Client: The target is a cupredoxin domain-containing protein from Hyphomicrobiales. The site mixes small hydrophobic side chains and exposed backbone with acidic and basic groups, so how does a helical minibinder cover the greasy parts without stranding a charge?

The target sequence is: MNRNRERTVTHPLPRYAGVLSLALAAALAFGGAASAEDLTTYSLTLKNHRFTPAEIHVPTGKAFLVSVKNLDDTADEFDMHAPAIEKVIAPGGEGTVRIRPLGPGRFPFTGEYHADTAQGVIVSE

The starting binder, 65 residues long, is: DEEEYREMKDLLREISQAFYNAYKANGGDGAATRRAYDAFLRWFDRAQEELRRYRRRLRREREAQ

Computed backbone of the complex, before any changes:
Amino acid sequence: MNRNRERTVTHPLPRYAGVLSLALAAALAFGGAASAEDLTTYSLTLKNHRFTPAEIHVPTGKAFLVSVKNLDDTADEFDMHAPAIEKVIAPGGEGTVRIRPLGPGRFPFTGEYHADTAQGVIVSE
Amino acid sequence: DEEEYREMKDLLREISQAFYNAYKANGGDGAATRRAYDAFLRWFDRAQEELRRYRRRLRREREAQ
């Protein structure tokens, strides 16, 4: 009886297996997603629990991409409340979010797990 | 529900940390090790997207009640 070798299907949510299956199906469908509408990508770096640059300027009325490269050895998040966007960025990884067209204004974002240092703002003008 | 979504998101975060720790323990700089981690990162992004779609579905179901 080698309990340490089989600790997988313990208390799974019934939908956990479905999540993995759907991820595989999404991979097959990604070919259509490659036709993204030439959106401008704004690059951020997350290092020492801080976004650089901490302020980016985007044109009003156009959707855009934000790409976050996490140089830290812990996970963090790109988190916005308005619009509601959240994405966990794996340690040493990179994540991209699509942001819908914004009206003019300032739109704060944070790294949820280090919100006192990982802060930034999108200025739409 | 929203609590379930948050628990699954936290689980994905913990999984990413475990994979990263294994990646660094195996040298981290080797091309094959990095390729394996990059493959995990692609899966991780898809898993998060499916979790967000699930959350949106739950919200629509509650609004339809």

Consultant: That depends on each position in the binder's two helices. Every structure and outcome here is computed, and none is measured. Each mutant is compared with the parent sequence, the best binder so far.

Client: Take Y37M+L41M+R46Y. Binder Y37 hydrogen-bonds to the backbone of target P91, L41 rests on target G93, and R46 on target A27.

Consultant: It comes out behind in the prediction. The binder shifts, M41 covers target A90 and G93, and Y46 grazes the surface. Methionine cannot replace the tyrosine's hydrogen bond, which may be the cost.

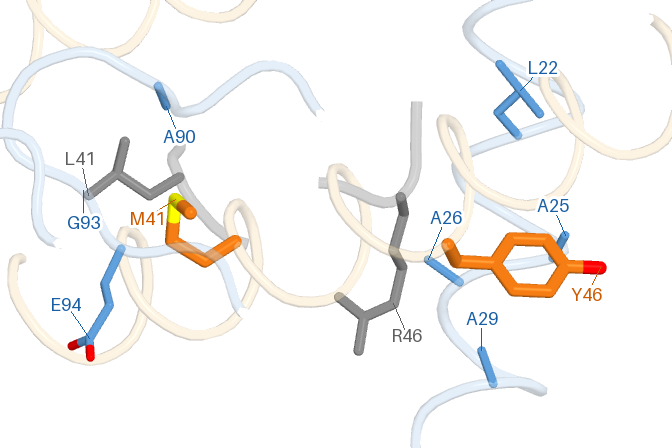
L41M and R46Y near target L22, A26, A90 and G93, with old side chains gray, new ones orange and target residues blue. Here and below, any dashes link polar atoms that lie close in one sampled model; the text counts only contacts that most of the models share.

Client: What about R13H+E50Q? Binder R13 lies against target A75 and Y113, while E50 skims target L22, A23 and A26.

Consultant: Predicted affinity decreases. H13 keeps the same partners and Q50 loses its faint contact, too little change to explain the result.

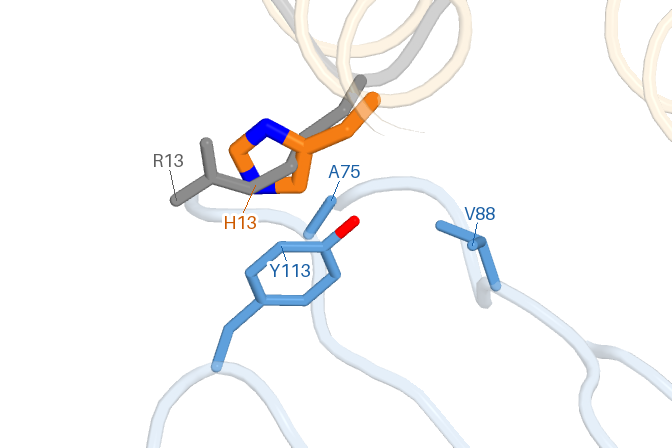
R13H beside target A75, V88 and Y113.

Client: And L11E+R13V+Q48E? Besides R13, that replaces binder L11, on target Y16, and Q48, which touches target V88 and hydrogen-bonds to its backbone.

Consultant: The prediction is about level. E48 keeps that bond and adds a salt bridge to target K87, but E11 and V13 lose their aromatic partners, target Y16 and Y113. The changes may cancel.

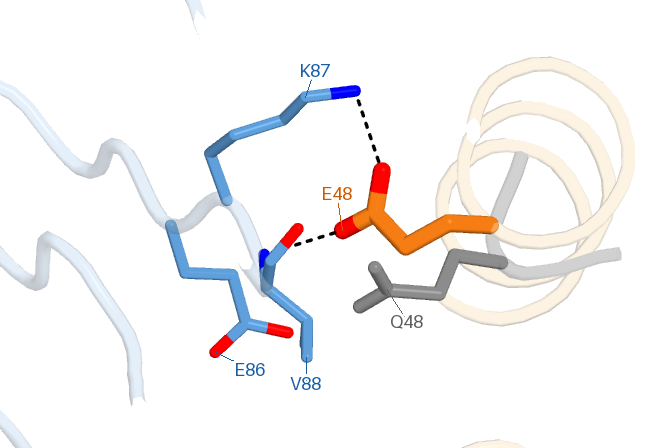
Q48E beside target E86, K87 and V88.

Client: How does F44Y+A47V fare? Binder F44 covers target V88 and A90, and A47 brushes target A23.

Consultant: It is a large predicted loss, with no reliable binding arrangement. A hydroxyl may be unwelcome on that nonpolar patch, or valine may suit the helix poorly.

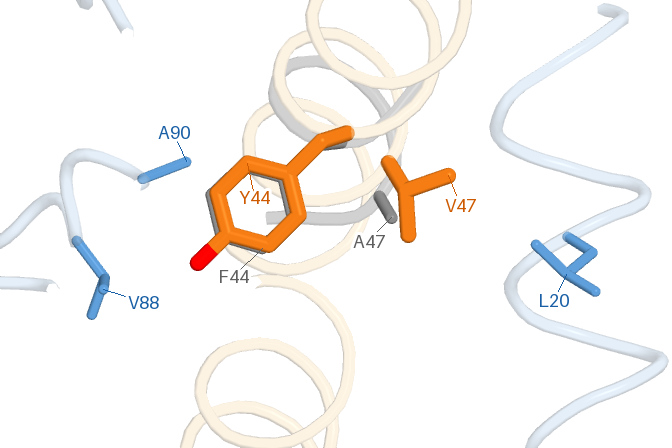
F44Y and A47V near target L20, V88 and A90.

Client: Consider R34L+F44W+Q48Y. Binder R34 just reaches target G92, while F44 and Q48 share target V88.

Consultant: This mutant is inferior by the score. L34 makes no lasting contact. Both new rings reach target V88, but the binder moves and target K87 trades binder D45 for E49. The added bulk may force that adjustment.

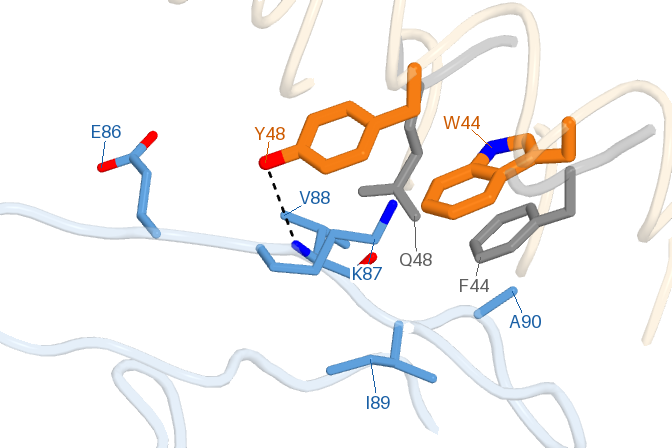
Q48Y and F44W against target K87, V88 and A90.

Client: What of E4T+G28V+Q48E? Binder E4 pairs with target R15, G28 is in the loop without a partner, and Q48 holds target V88.

Consultant: It is predicted to weaken binding. E48 again bridges to target K87, but T4 gives up the R15 pairing. Valine might also strain a loop built around glycine.

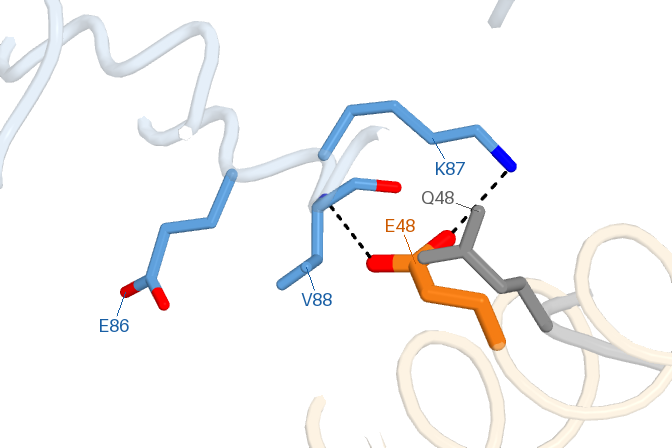
Q48E near target E86, K87 and V88.

Client: Then F44L+R52P? Binder F44 sits on target V88 and A90. R52 hydrogen-bonds to the backbone of target E86, close to the like charge of K87.

Consultant: Predicted affinity decreases sharply. The binder shifts, L44 hardly reaches its patch, and P52 loses contact. Proline probably disrupts the helix too.

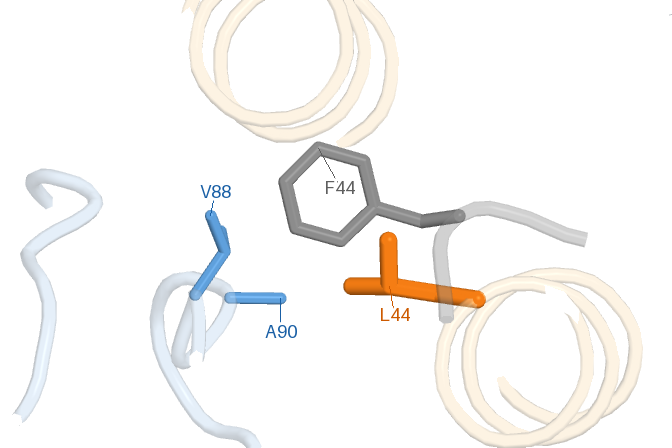
F44L beside target V88 and A90.

Client: And F44L+Q48E, changing both of those binder contacts with target V88?

Consultant: It comes out far behind in the prediction, with no dependable placement. Q48E appears in milder outcomes, so suspicion falls on leucine, which lacks phenylalanine's broad, flat face.

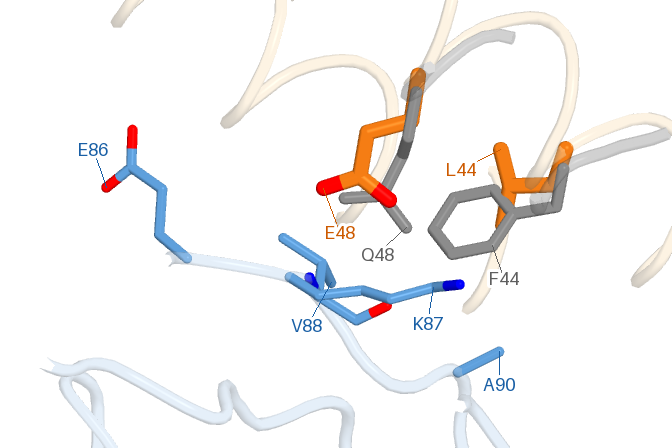
Q48E and F44L near target K87, V88 and A90, overlaid on the parent's pose.

Client: Take L11E+R13V+R53A. Binder L11 touches target Y16, R13 touches target A75 and Y113, and R53 has no partner.

Consultant: This is a predicted gain, and it becomes the parent sequence. E11 lies on target Y16 and bridges to R15, while V13 meets target V88 and Y113. A53 stays free. Charge pairing and compact nonpolar packing plausibly help, though the same two swaps were level alongside Q48E.

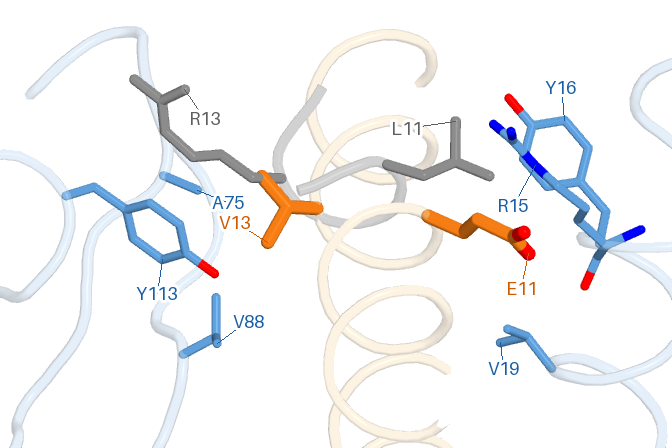
R13V and L11E near target R15, Y16, V88 and Y113.

Client: What about A47Q+Q48E+R52Q? Binder A47 skims target V19 and A23, Q48 contacts target K87 and V88, and R52 bonds to target E86's backbone.

Consultant: Predicted affinity increases, and all three swaps carry forward. In a shifted pose, E48 bridges to target K87, Q52 rests on target E86, and Q47 has no steady partner. Giving the lysine an acid while removing a neighboring positive charge may be what pays.

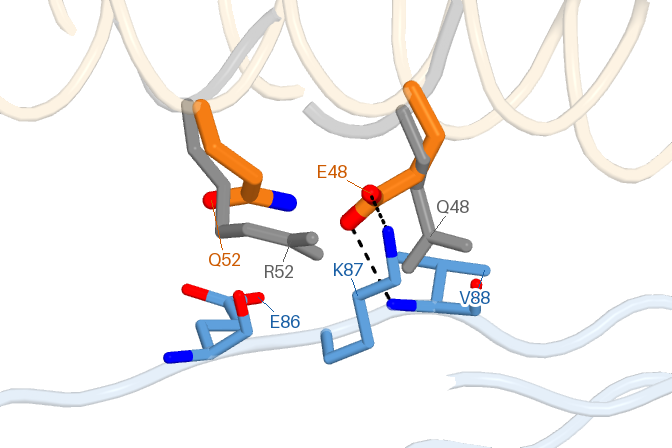
Q48E and R52Q near target E86, K87 and V88, with the old binder overlaid on the new pose.

Client: How about M8L+S16A+R62E? Only binder S16 touches anything, lightly meeting target A75, A90 and P91.

Consultant: The prediction shows a loss. The binder moves, A16 no longer reaches target A75, and the other two remain free. The serine hydroxyl may matter, but the evidence is thin.

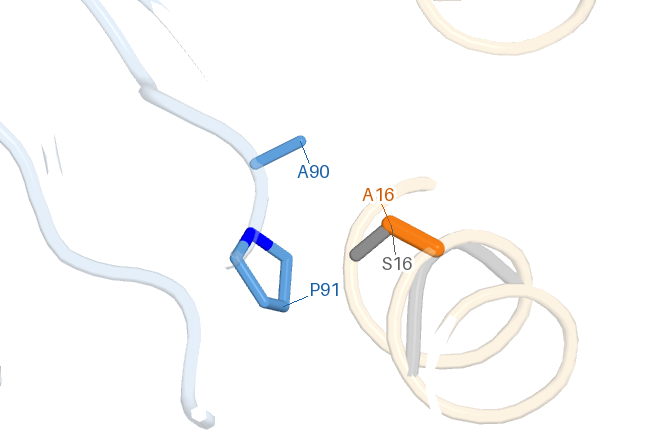
S16A beside target A90 and P91, with the old binder overlaid on the new pose.

Client: And G30N+D45M? Neither binder residue has a steady contact in this parent.

Consultant: The score is essentially unchanged. N30 stays free and M45 only grazes target E94, apparently adding little.

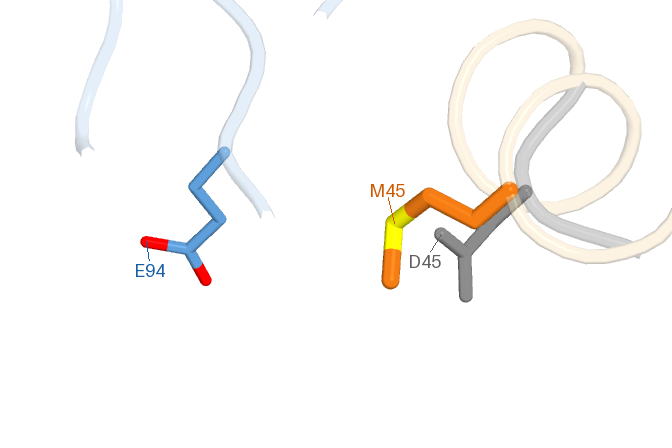
D45M near target E94, with the old binder overlaid on the new pose.

Client: Consider E11L+V13R+E48N. Binder E11 currently lacks a steady partner, V13 touches target A75 and Y113, and E48 holds target K87 and V88.

Consultant: It is far inferior by the score. L11 finds target Y16 and R13 finds target V88 and Y113, but the binder shifts. N48 keeps the backbone bond without the K87 salt bridge. That lost pairing probably contributes, though the two reversions may share the blame.

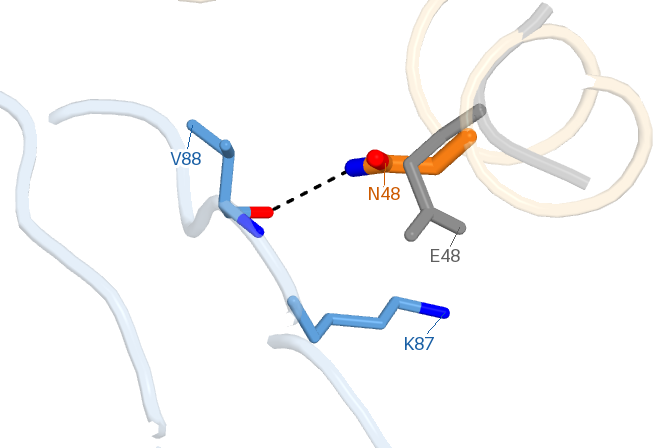
E48N beside target K87 and V88, with the old binder overlaid on the new pose.

Client: What of R35L+R42K+R55N? Binder R55 bridges to target E86, and the other two are free.

Consultant: Predicted affinity holds steady. L35 and K42 stay free, and N55 scarcely reaches target E86. That bridge seems dispensable, perhaps because other binder residues also engage this acid.

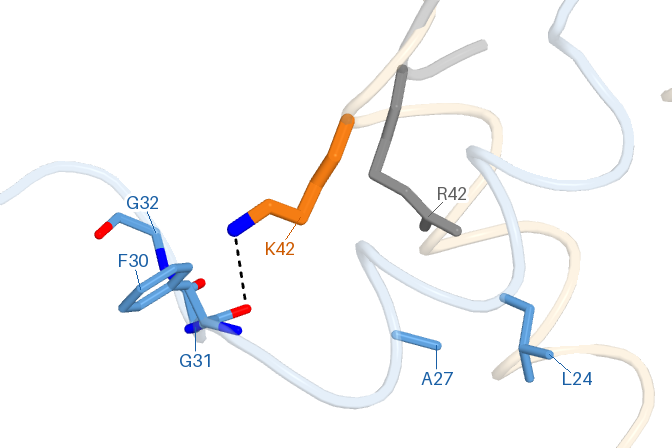
R42K near target L24, A27 and F30.

Client: Then E2M+M8L, where neither binder residue has a lasting contact?

Consultant: It comes out ahead in the prediction and becomes the parent sequence. M2 stays free, L8 brushes target R15 and Y16, and binder L12 now settles on target Y16. Packing there may improve, although M8L also appears in a losing mutant and cannot take sole credit.

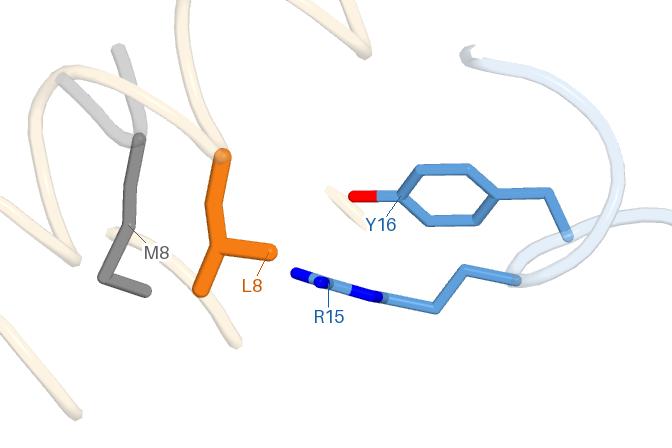
M8L beside target R15 and Y16.

Client: And I15L+Q47R+E49F? Binder I15 lies on target L13 and Y16, Q47 now touches target Y16, and E49 skims target K87.

Consultant: The prediction calls it even. L15 and R47 lose their contacts, as does binder L12, and F49 grazes target A23. Packing on this target helix seems negotiable.

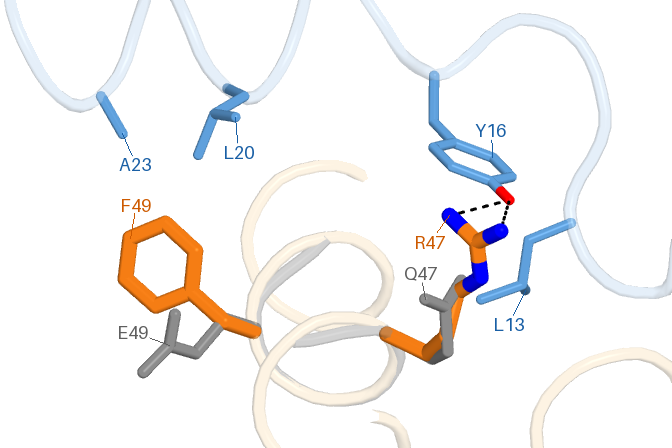
Q47R and E49F near target Y16, L20 and A23, with the old binder overlaid on the new pose.

Client: How about A18G+D45M? Binder A18 is free, and D45 just reaches target E94.

Consultant: There is no real predicted change, despite a shift in pose. G18 stays free and M45 makes the same faint contact, so position 45 again looks tolerant.

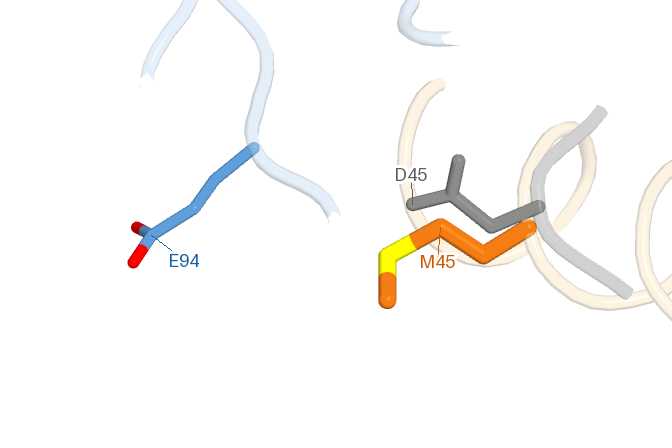
D45M beside target E94.

Client: Take S16A+Y54F. Binder S16 skims target A75, A90 and P91, and Y54 has no partner.

Consultant: It is predicted to weaken binding greatly. A16 drops target A75 and F54 stays free. Such small contact changes don't explain the size, but both mutants with S16A lose, which casts suspicion on removing that hydroxyl.

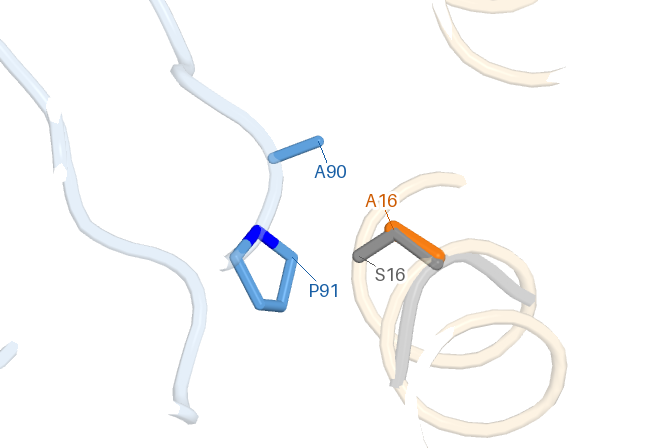
S16A near target A90 and P91, with the old binder overlaid on the new pose.

Client: What about R6E+T33E+E63A, all binder positions without steady contacts?

Consultant: It ties with the parent by the score. The new side chains stay off the target too, so their charges probably matter little.

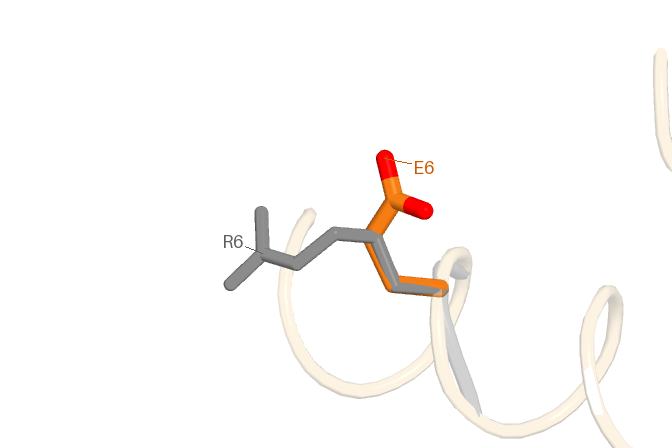
R6E, with the old binder overlaid on the new pose and no target residue close enough to draw.

Client: Which design is best overall, and what does this target want?

Consultant: The best carries E2M+M8L+L11E+R13V+A47Q+Q48E+R52Q+R53A. It comes out far ahead of the start in the prediction, with a confidently modelled interface.

Its sequence is: DMEEYRELKDELVEISQAFYNAYKANGGDGAATRRAYDAFLRWFDRQEEELQAYRRRLRREREAQ

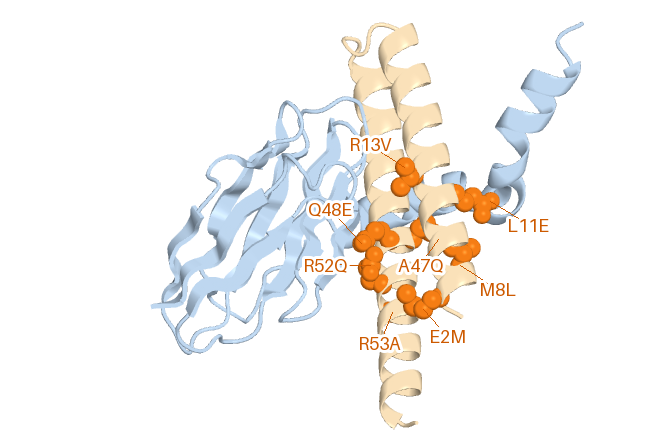
The whole final complex, with the target pale blue, the binder pale orange and the changed side chains as orange spheres.

Consultant: The predictions favor phenylalanine at binder position 44, covering target V88, I89 and A90. Beside it they favor glutamate at 48, pairing with target K87 and bonding to V88's backbone, together with neutral glutamine at 52. Binder Y37 supplies a hydrogen bond to target P91's backbone.

On the first helix, they favor compact valine at 13 against target A75 and Y113, glutamate at 11 near target R15, and serine at 16. Binder K9 meets target E77, E86 and E112, while Y5, Q17 and Y20 add further contacts, though none of these four is ever swapped.

The predictions argue against leucine, tyrosine or tryptophan at 44, alanine at 16, asparagine at 48 and proline within a helix. Since every mutant combines swaps, each of these preferences remains an inference.